# Binding a helix-and-loop surface of L-rhamnose mutarotase

The surface this binder covers is a helical stretch rich in alanine and glycine, together with a nearby acidic loop. It belongs to L-rhamnose mutarotase from Actinomycetes, and the 94-residue minibinder meets it with its second helix and three strands. Nothing here is measured: structures and outcomes alike are computed predictions.

Target sequence: MSGGAGPGEQVCHLYRLRPGAEAEYERRHARVWPELSALLDEAGIYDYHIYRRDLLLICVLRTRWGHAHAGAVTGSSDVQARWTASLAGLFAEIADADGEPLWAYPVFHHPGHPPP

Starting binder: SLAEEIIEINRRAMASFGVESLDLTEEEQIAVRKEAARELERAFERRGFKRSKFEVFVNFFQVNPDRAFLKVYVFVGETTYKRNFNVNDLLEER

Backbone model:
């Protein structure tokens, strides 16, 4: 279960933007608030990539201490609340019927031999 | 079991928790999640959990104007228990 991912395990979830929100979303993420970056570090989030294809956002990340811990830290943060509120109008869909992220599940992994 | 007890404490505490509206300001949402966390902490303490043995975090997660969740995380030792509560089910009557 992606929400139960442990330390170092990669997770992927999706968001959908409203039509017309693309440029603003990209603008906002070109220069995220320094305090947001600090919060992500505090939460143990790393290797955090967001890809966009049209209105689909593909969010891939790992967590140092597990996804649940990261969610607890960010979700109880005033910084996260302000950041999220400032973007709320841009999204068409950010969660399923149960309030879970729109998880994308792994199908294939080739660890290979990454560079040092 | 411990897991069943934790789940039931969460359910009971949140079943009696009220939220005034889905149309809350950012500051009001922050206040709600902090109060929910305090209510859960008190619920666990009443059941004999020592404060040093658990942690509670609550996120007020607004999906859109008509849908929000209180996302509850409880950590006991190395185990995490999490559950989302639909705010629509927690709305106070006017």
């Amino acid at each position: 279960m992606s929400g139960g991912a442990g330390p170092g395990e990669q997770v992927c979830h999706l968001y959908r933007l409203r039509p017309g929100a693309e440029a603003e979303y990209e603008r906002r993420h070109a220069r995220v608030w320094p305090e947001l970056s600090a919060l992500l570090d505090e939460a143990g989030i790393y290797d955090y990539h967001i890809y966009r294809r049209d209105l689909l956002l593909i969010c891939v990340l790992r967590t140092r201490w597990g996804h649940a811990h990261a969610g607890a830290v960010t979700g109880s943060s005033d910084v996260q609340a302000r950041w999220t509120a400032s973007l709320a109008g841009l999204f068409a869909e950010i969660a399923d019927a149960d309030g879970e992220p729109l998880w994308a599940y792994p199908v294939f992994h080739h660890p290979g031999h990454p560079p040092p | 079991s411990l897991a069943e007890e934790i789940i039931e404490i969460n359910r009971r505490a949140m079943a009696s928790f009220g939220v005034e509206s889905l149309d809350l300001t950012e500051e009001e949402q922050i206040a709600v999640r902090k109060e929910a966390a305090r209510e859960l902490e008190r619920a666990f303490e009443r059941r004999g959990f020592k404060r040093s043995k658990f942690e509670v975090f609550v996120n007020f997660f607004q999906v859109n104007p008509d849908r929000a969740f209180l996302k509850v995380y409880v950590f006991v030792g190395e185990t995490t228990y999490k559950r989302n509560f639909n705010v629509n089910d927690l709305l106070e009557e006017r």

Each mutant is made from, and compared with, the current lead, which at first is the starting design. Target residues are always identified as such, and all others belong to the binder.

## The second helix and the first strand

Binder Glu26, in the second helix, rests against target Ala81, Arg82 and Ala85 and hydrogen-bonds to that arginine's backbone. What's the binding verdict on Glu26→Phe?

Unfavorable: much weaker predicted binding, so the starting design stays. The mutant cannot be placed reliably on the target, leaving no contacts to interpret. A rigid ring may be too bulky for this spot.

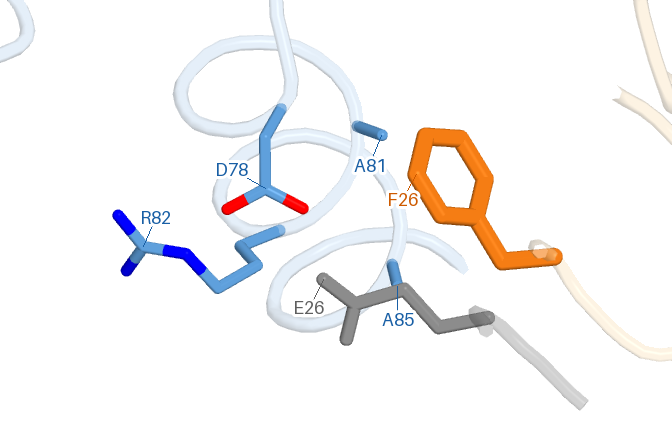
Glu26→Phe, with the old side chain in gray, the new one in orange, and target Asp78, Ala81, Arg82 and Ala85 in blue. Dashes in these pictures mark polar contacts in a single prediction; the description keeps to bonds found in a majority of the models.

On the first strand, Phe61 lies against Ile94 and Ala95 of the target's loop. What verdict would you give Phe61→Gln?

Favorable; predicted binding rises sharply, and this mutant becomes the current lead. Gln61 touches target Ile94 only. Elsewhere, Glu26 loses its backbone hydrogen bond and Thr80 leaves target Ala68. These losses do not explain the gain, though a flexible, polar side chain may sit more easily beside an acidic loop.

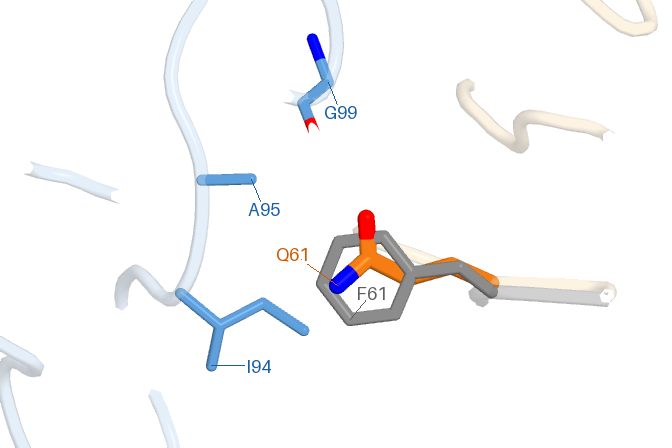
Phe61→Gln beside target Ile94, Ala95 and Gly99.

In the current lead, Glu26 touches target Arg82 and Ala85. Does Glu26→Lys tighten or loosen the modelled complex?

It loosens the modelled complex and is not kept. Lys26 reaches only target Ala85, plausibly because its positive charge is repelled by target Arg82.

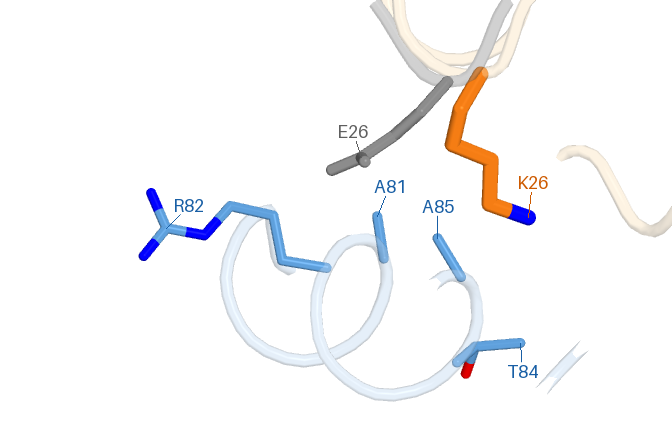
Glu26→Lys with target Ala81, Arg82, Thr84 and Ala85.

Phe57, on the first strand, presses against Ala72 in the target's helix. Is binding diminished in the Phe57→Thr mutant?

Yes, predicted binding is greatly diminished, and no dependable arrangement of the complex emerges. Threonine is probably too small to replace a broad ring lying over the short alanine side chain.

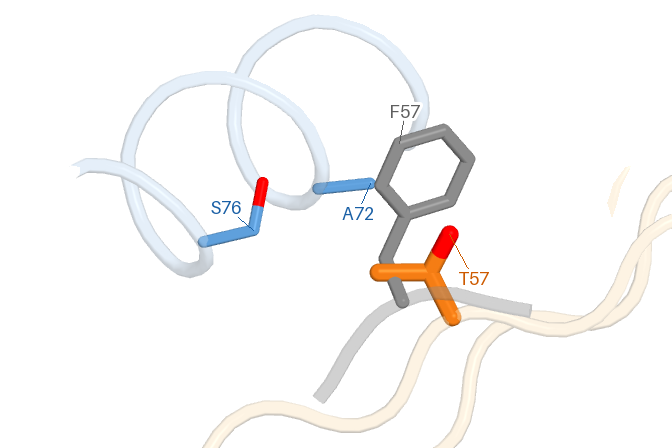
Phe57→Thr near target Ala72 and Ser76.

The current lead still has Glu26 against target Arg82 and Ala85. What's the binding verdict on Glu26→Leu?

Favorable: stronger predicted binding, so Leu26 joins Gln61 in the current lead. Leucine covers target Ala81 as well as Arg82 and Ala85, and binder Phe57 gains contact with target Val73. The alanine methyl groups and the arginine's hydrocarbon stem seem to suit a medium-sized aliphatic side chain better than a charged or aromatic one.

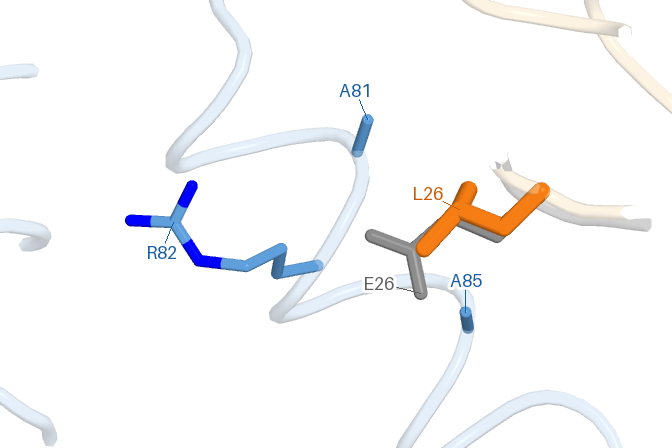
Glu26→Leu with target Ala81, Arg82 and Ala85.

Phe57 now spans target Ala72, Val73 and Ser76. What verdict would you give Phe57→Ile?

Unfavorable; predicted binding drops steeply, and the binder's placement becomes uncertain. Being hydrophobic is apparently not enough here. Like threonine, isoleucine branches close to the backbone and lacks the ring's reach and flat face.

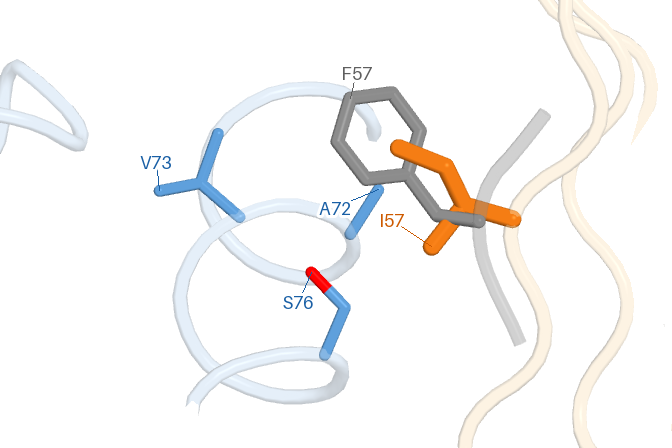
Phe57→Ile beside target Ala72, Val73 and Ser76.

## Around the target's Asp78 and acidic loop

Lys34, in the second helix, forms a salt bridge with target Asp78, while Phe69, on the second strand, lies over target Asp98 and Gly99. Do Lys34→Gly and Phe69→Met together tighten or loosen the modelled complex?

They loosen it greatly in the prediction, and neither is kept. Gly34 has no stable contact with the target, and Met69 touches only target Asp98. Tyr73 loses target Gly71, although Ile30 gains contact with target Asp78, and Glu55 and Asn59 gain hydrogen bonds to target His69 and the target Gly71 backbone, respectively. The missing salt bridge, the missing ring and glycine's tendency to destabilize helices could each contribute.

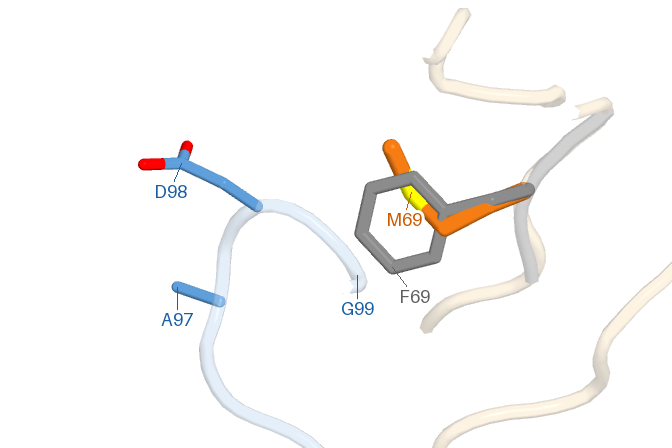
Phe69→Met with target Ala97, Asp98 and Gly99.

On the third strand, Asn84 hydrogen-bonds to target Glu100 and to the backbone of target Asp98. Is binding diminished in the Asn84→Lys mutant?

Yes, it is predicted to be diminished. Lys84 keeps the backbone bond and forms a salt bridge with target Glu100, but Lys82 loses its own bridge to that glutamate. Arg67 gains contacts with target Ala97, while Tyr73 loses target Ala68. The neighboring lysines probably compete, so the added charge merely moves an existing salt bridge.

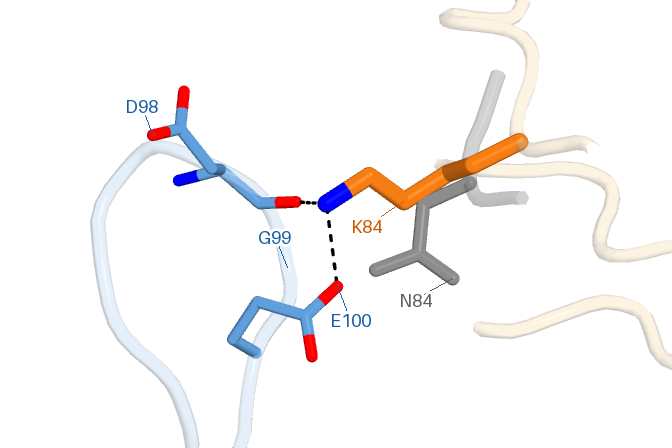
Asn84→Lys near target Asp98, Gly99 and Glu100.

Arg33, in the second helix, leans on target Ser76, hydrogen-bonds to the backbone of target Ser76 and Ser77, and forms a salt bridge with target Asp78. What's the binding verdict on Arg33→Thr?

Unfavorable: far weaker predicted binding. Thr33 makes no lasting contact, and Phe57 loses target Val73, though Thr80 regains target Ala68. Threonine likely fails because it has neither the length to reach the backbone oxygens nor a charge to pair with aspartate.

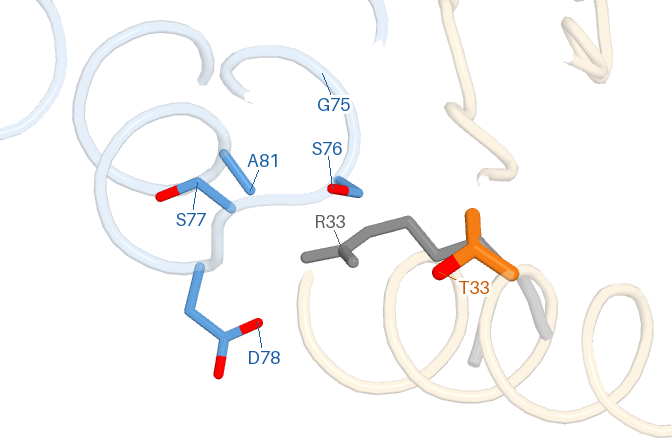
Arg33→Thr with target Gly75, Ser76, Ser77, Asp78 and Ala81.

Phe69 still covers target Asp98 and Gly99. What verdict would you give Phe69→Lys?

Unfavorable; computed binding falls a long way. Lys69 trades that packing for a hydrogen bond to the backbone of target Asp98. Ile30, Glu55 and Gln61 gain contacts, but Val63 leaves target Ala95 and Tyr73 leaves target Ala68 and Gly71. Despite the loop's negative charge, this spot seems to prefer a flat ring over the backbone that glycine leaves exposed.

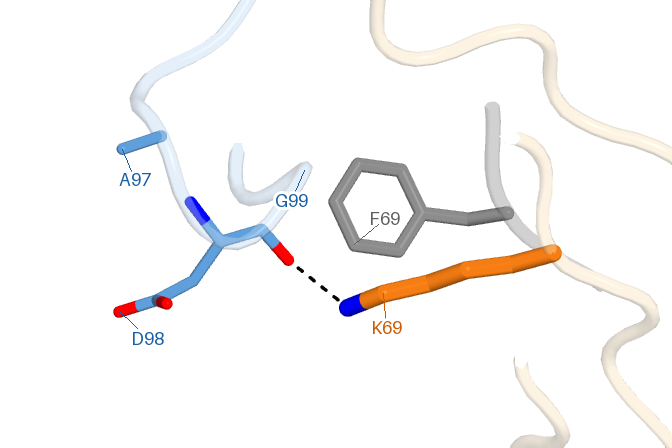
Phe69→Lys beside target Ala97, Asp98 and Gly99.

Lys34 pairs with target Asp78, and Val58, on the first strand, only grazes target Gly75 and Ser76. Do Lys34→Arg and Val58→Gln tighten or loosen the modelled complex?

They are predicted to loosen it severely, and the mutant has no trustworthy bound position. Arginine preserves the charge but changes its geometry, while glutamine may support the strand less well than valine. Neither mutation can be blamed separately.

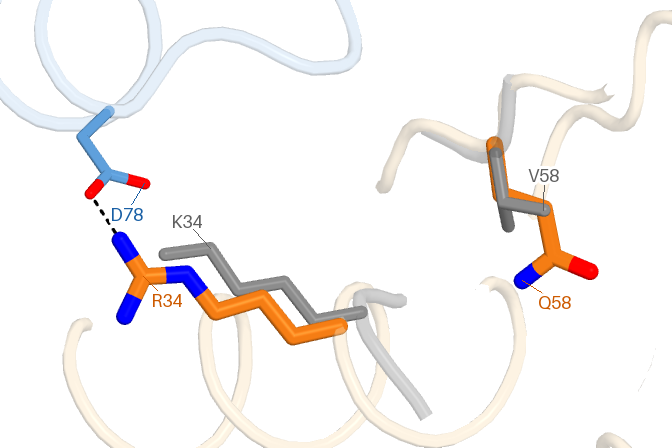
Val58→Gln and Lys34→Arg, shown with target Asp78.

With Phe69 resting on target Asp98 and Gly99 in the current lead, is binding diminished by Phe69→Asn?

Yes, predicted binding is much diminished. Asn69 scarcely reaches either residue. Gln61 picks up packing and a backbone hydrogen bond at target Gly99, while Val63 loses target Ala95. As with lysine, a new polar contact appears to be poor compensation for the ring.

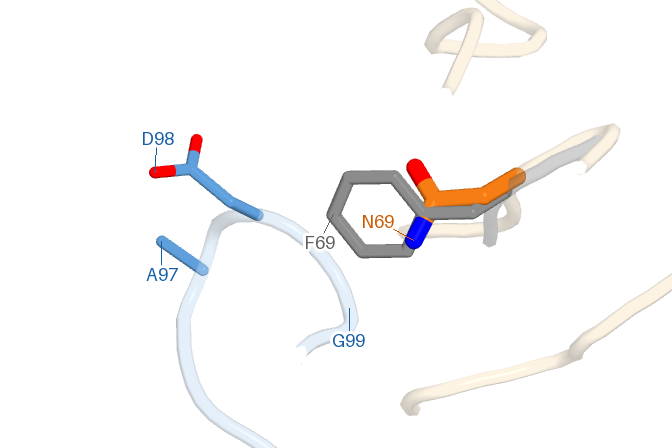
Phe69→Asn near target Ala97, Asp98 and Gly99.

Arg33 engages target Ser76, Ser77 and Asp78, and Arg67, on the second strand, hydrogen-bonds to the backbone of target Ala95 in the current lead. What's the binding verdict on Arg33→Leu with Arg67→Glu?

Unfavorable: much weaker computed binding. Leu33 has no persistent contact, and Glu67 just brushes target Ala97. Phe57 loses target Ser76, while Asn84 gains a hydrogen bond to the backbone of target Gly99. The threonine mutant suggests that losing Arg33 could suffice, but a negative charge beside the acidic loop may add to the cost.

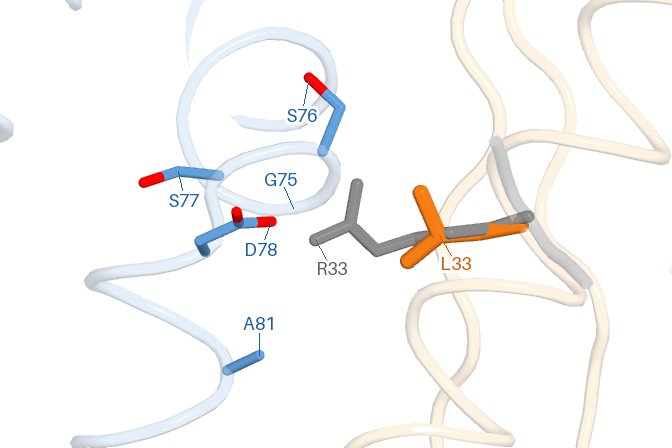
Arg33→Leu with target Gly75, Ser76, Ser77, Asp78 and Ala81.

## The sheet's face and the binder's helices

Asn59, on the first strand, sits against Gly75 in the target's helix. What verdict would you give Asn59→Tyr?

Unfavorable; predicted binding goes far down. Tyr59 still touches target Gly75, so the contacts do not explain the result. There may be too little room for a large ring where strand and helix meet.

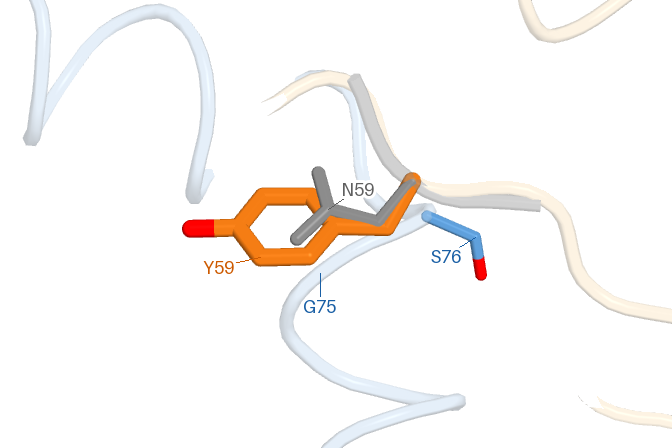
Asn59→Tyr beside target Gly75 and Ser76.

Asn59 therefore remains against target Gly75, and Phe75, on the second strand, covers target Ala68, His69 and Ala72. Do Asn59→Glu and Phe75→Trp tighten or loosen the modelled complex?

They tighten the modelled complex, and both enter the current lead. Glu59 stays on target Gly75, while Trp75 covers target His69, Ala72 and Val73. Thr80 gains target Ala68 as Tyr73 loses it, Phe57 gives up target Val73, and Arg33 loses its hydrogen bond to target Ser77. The larger ring may fit the helix better, but the mutations arrive together and neither can claim the credit.

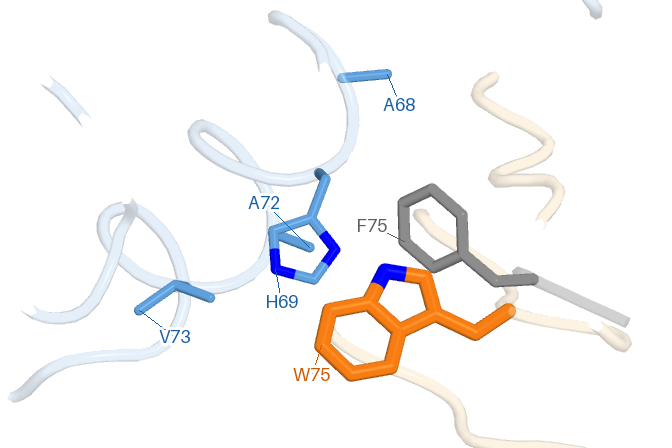
Phe75→Trp with target Ala68, His69, Ala72 and Val73.

Phe57 now rests on target Ala72 and Ser76. Is binding diminished in the Phe57→Met mutant?

Yes, the predicted loss is large. Met57 touches the same residues, so the contacts alone give no reason. Taken with threonine and isoleucine, the result suggests that the ring's rigid, flat shape matters, whether for covering the target or for supporting the binder's own fold.

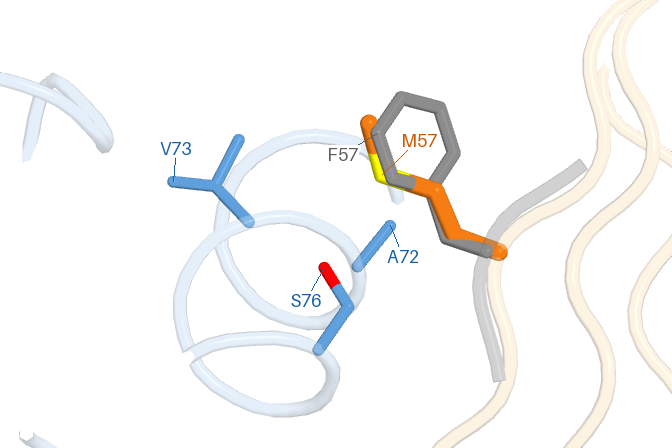
Phe57→Met near target Ala72, Val73 and Ser76.

Tyr73, on the second strand, lies across target Gly71 and Ala72. What's the binding verdict on Tyr73→Asn?

Unfavorable: weaker predicted binding. Asn73 exchanges that packing for a hydrogen bond to the backbone of target Ala68. Trp75 gains target Ala68 but loses target Ala72 and Val73, and Val63 loses target Ala95. Tyrosine probably both covers the helix and helps position the neighboring tryptophan.

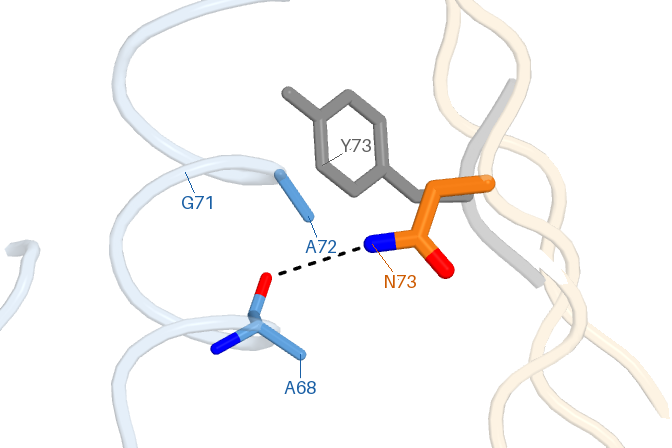
Tyr73→Asn with target Ala68, Gly71 and Ala72.

Ile7, in the binder's first helix, has no consistent contact with the target. What verdict would you give Ile7→Val?

Neutral; predicted binding is essentially flat, and the current lead keeps isoleucine. Val7 is similarly uninvolved, so trimming a carbon here presumably matters little to the interface.

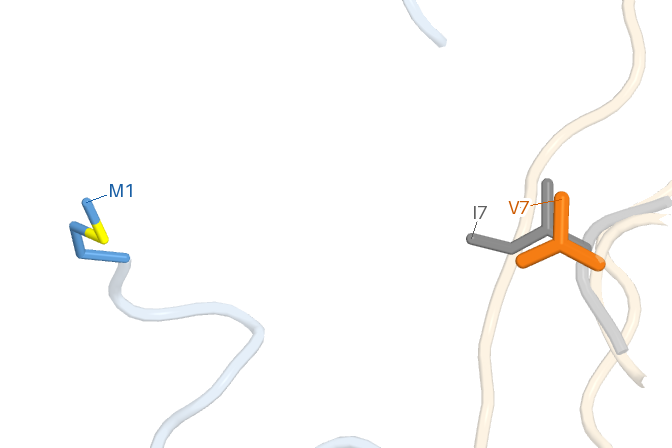
Ile7→Val, shown with target Met1.

Glu27, in the second helix, makes only glancing contact with target Arg82, while Phe69 covers target Asp98 and Gly99. Do Glu27→Lys and Phe69→Ser tighten or loosen the modelled complex?

They loosen it greatly in the prediction, which yields no reliable bound structure. Loss of the ring fits the other results at position 69, but repulsion between Lys27 and target Arg82 cannot be excluded.

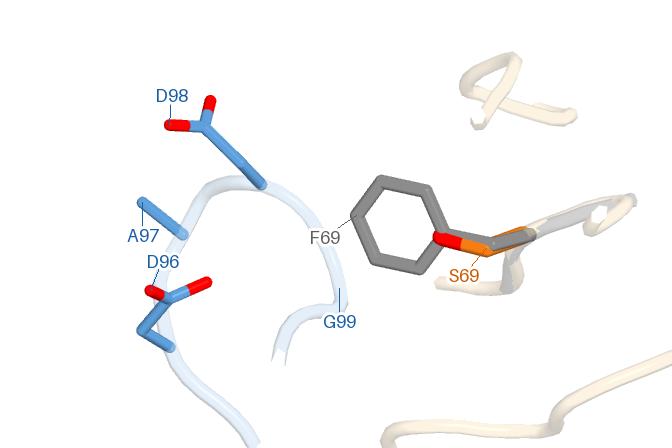
Phe69→Ser, with the mutant laid onto the earlier design's pose, beside target Asp96, Ala97, Asp98 and Gly99.

## The whole interface

The best design overall carries Glu26→Leu, Asn59→Glu, Phe61→Gln and Phe75→Trp. Its predicted binding is far better than that of the starting design, and its interface is modelled with confidence.

Final binder: SLAEEIIEINRRAMASFGVESLDLTLEEQIAVRKEAARELERAFERRGFKRSKFEVFVEFQQVNPDRAFLKVYVWVGETTYKRNFNVNDLLEER

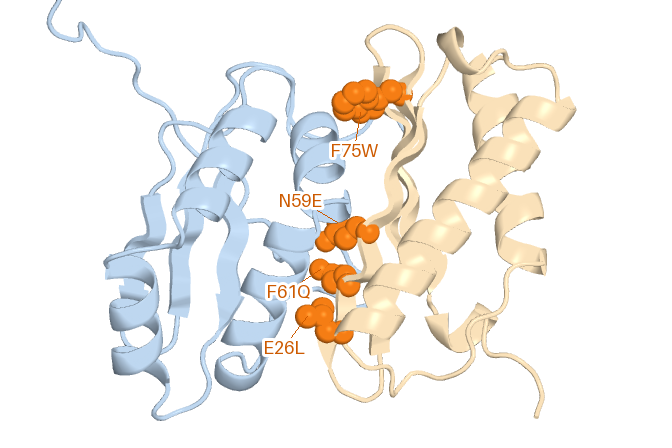
The whole final complex, with the target in pale blue, the binder in pale orange and the side chains that differ from the start as orange spheres.

The predictions favor aromatic rings over several of this target's smallest residues. Binder Phe57 covers target Ala72 and Ser76, Tyr73 covers target Gly71 and Ala72, and Phe69 covers target Asp98 and Gly99. Every mutant lacking one of these rings fares worse, most severely at positions 57 and 69. Trp75 and Glu59 are favored as a pair along the same target helix, with their separate contributions unknown.

On the binder's second helix, the predictions favor a medium-sized aliphatic residue, leucine, at position 26, and arginine at position 33 to reach both the target's backbone and its Asp78. Lys34 also pairs with that aspartate, though it is never changed alone. At the target's loop, they favor glutamine over phenylalanine at position 61, although Gln61 makes no steady contact in the final model. They also favor neutral Asn84, which leaves Lys82 paired with target Glu100.

The predictions argue against bulky rings at positions 26 and 59, against lysine at 26, and against placing lysine at 69 or 84 simply because the loop is acidic. They favor keeping the rings at 69 and 73 even when a replacement offers a new hydrogen bond.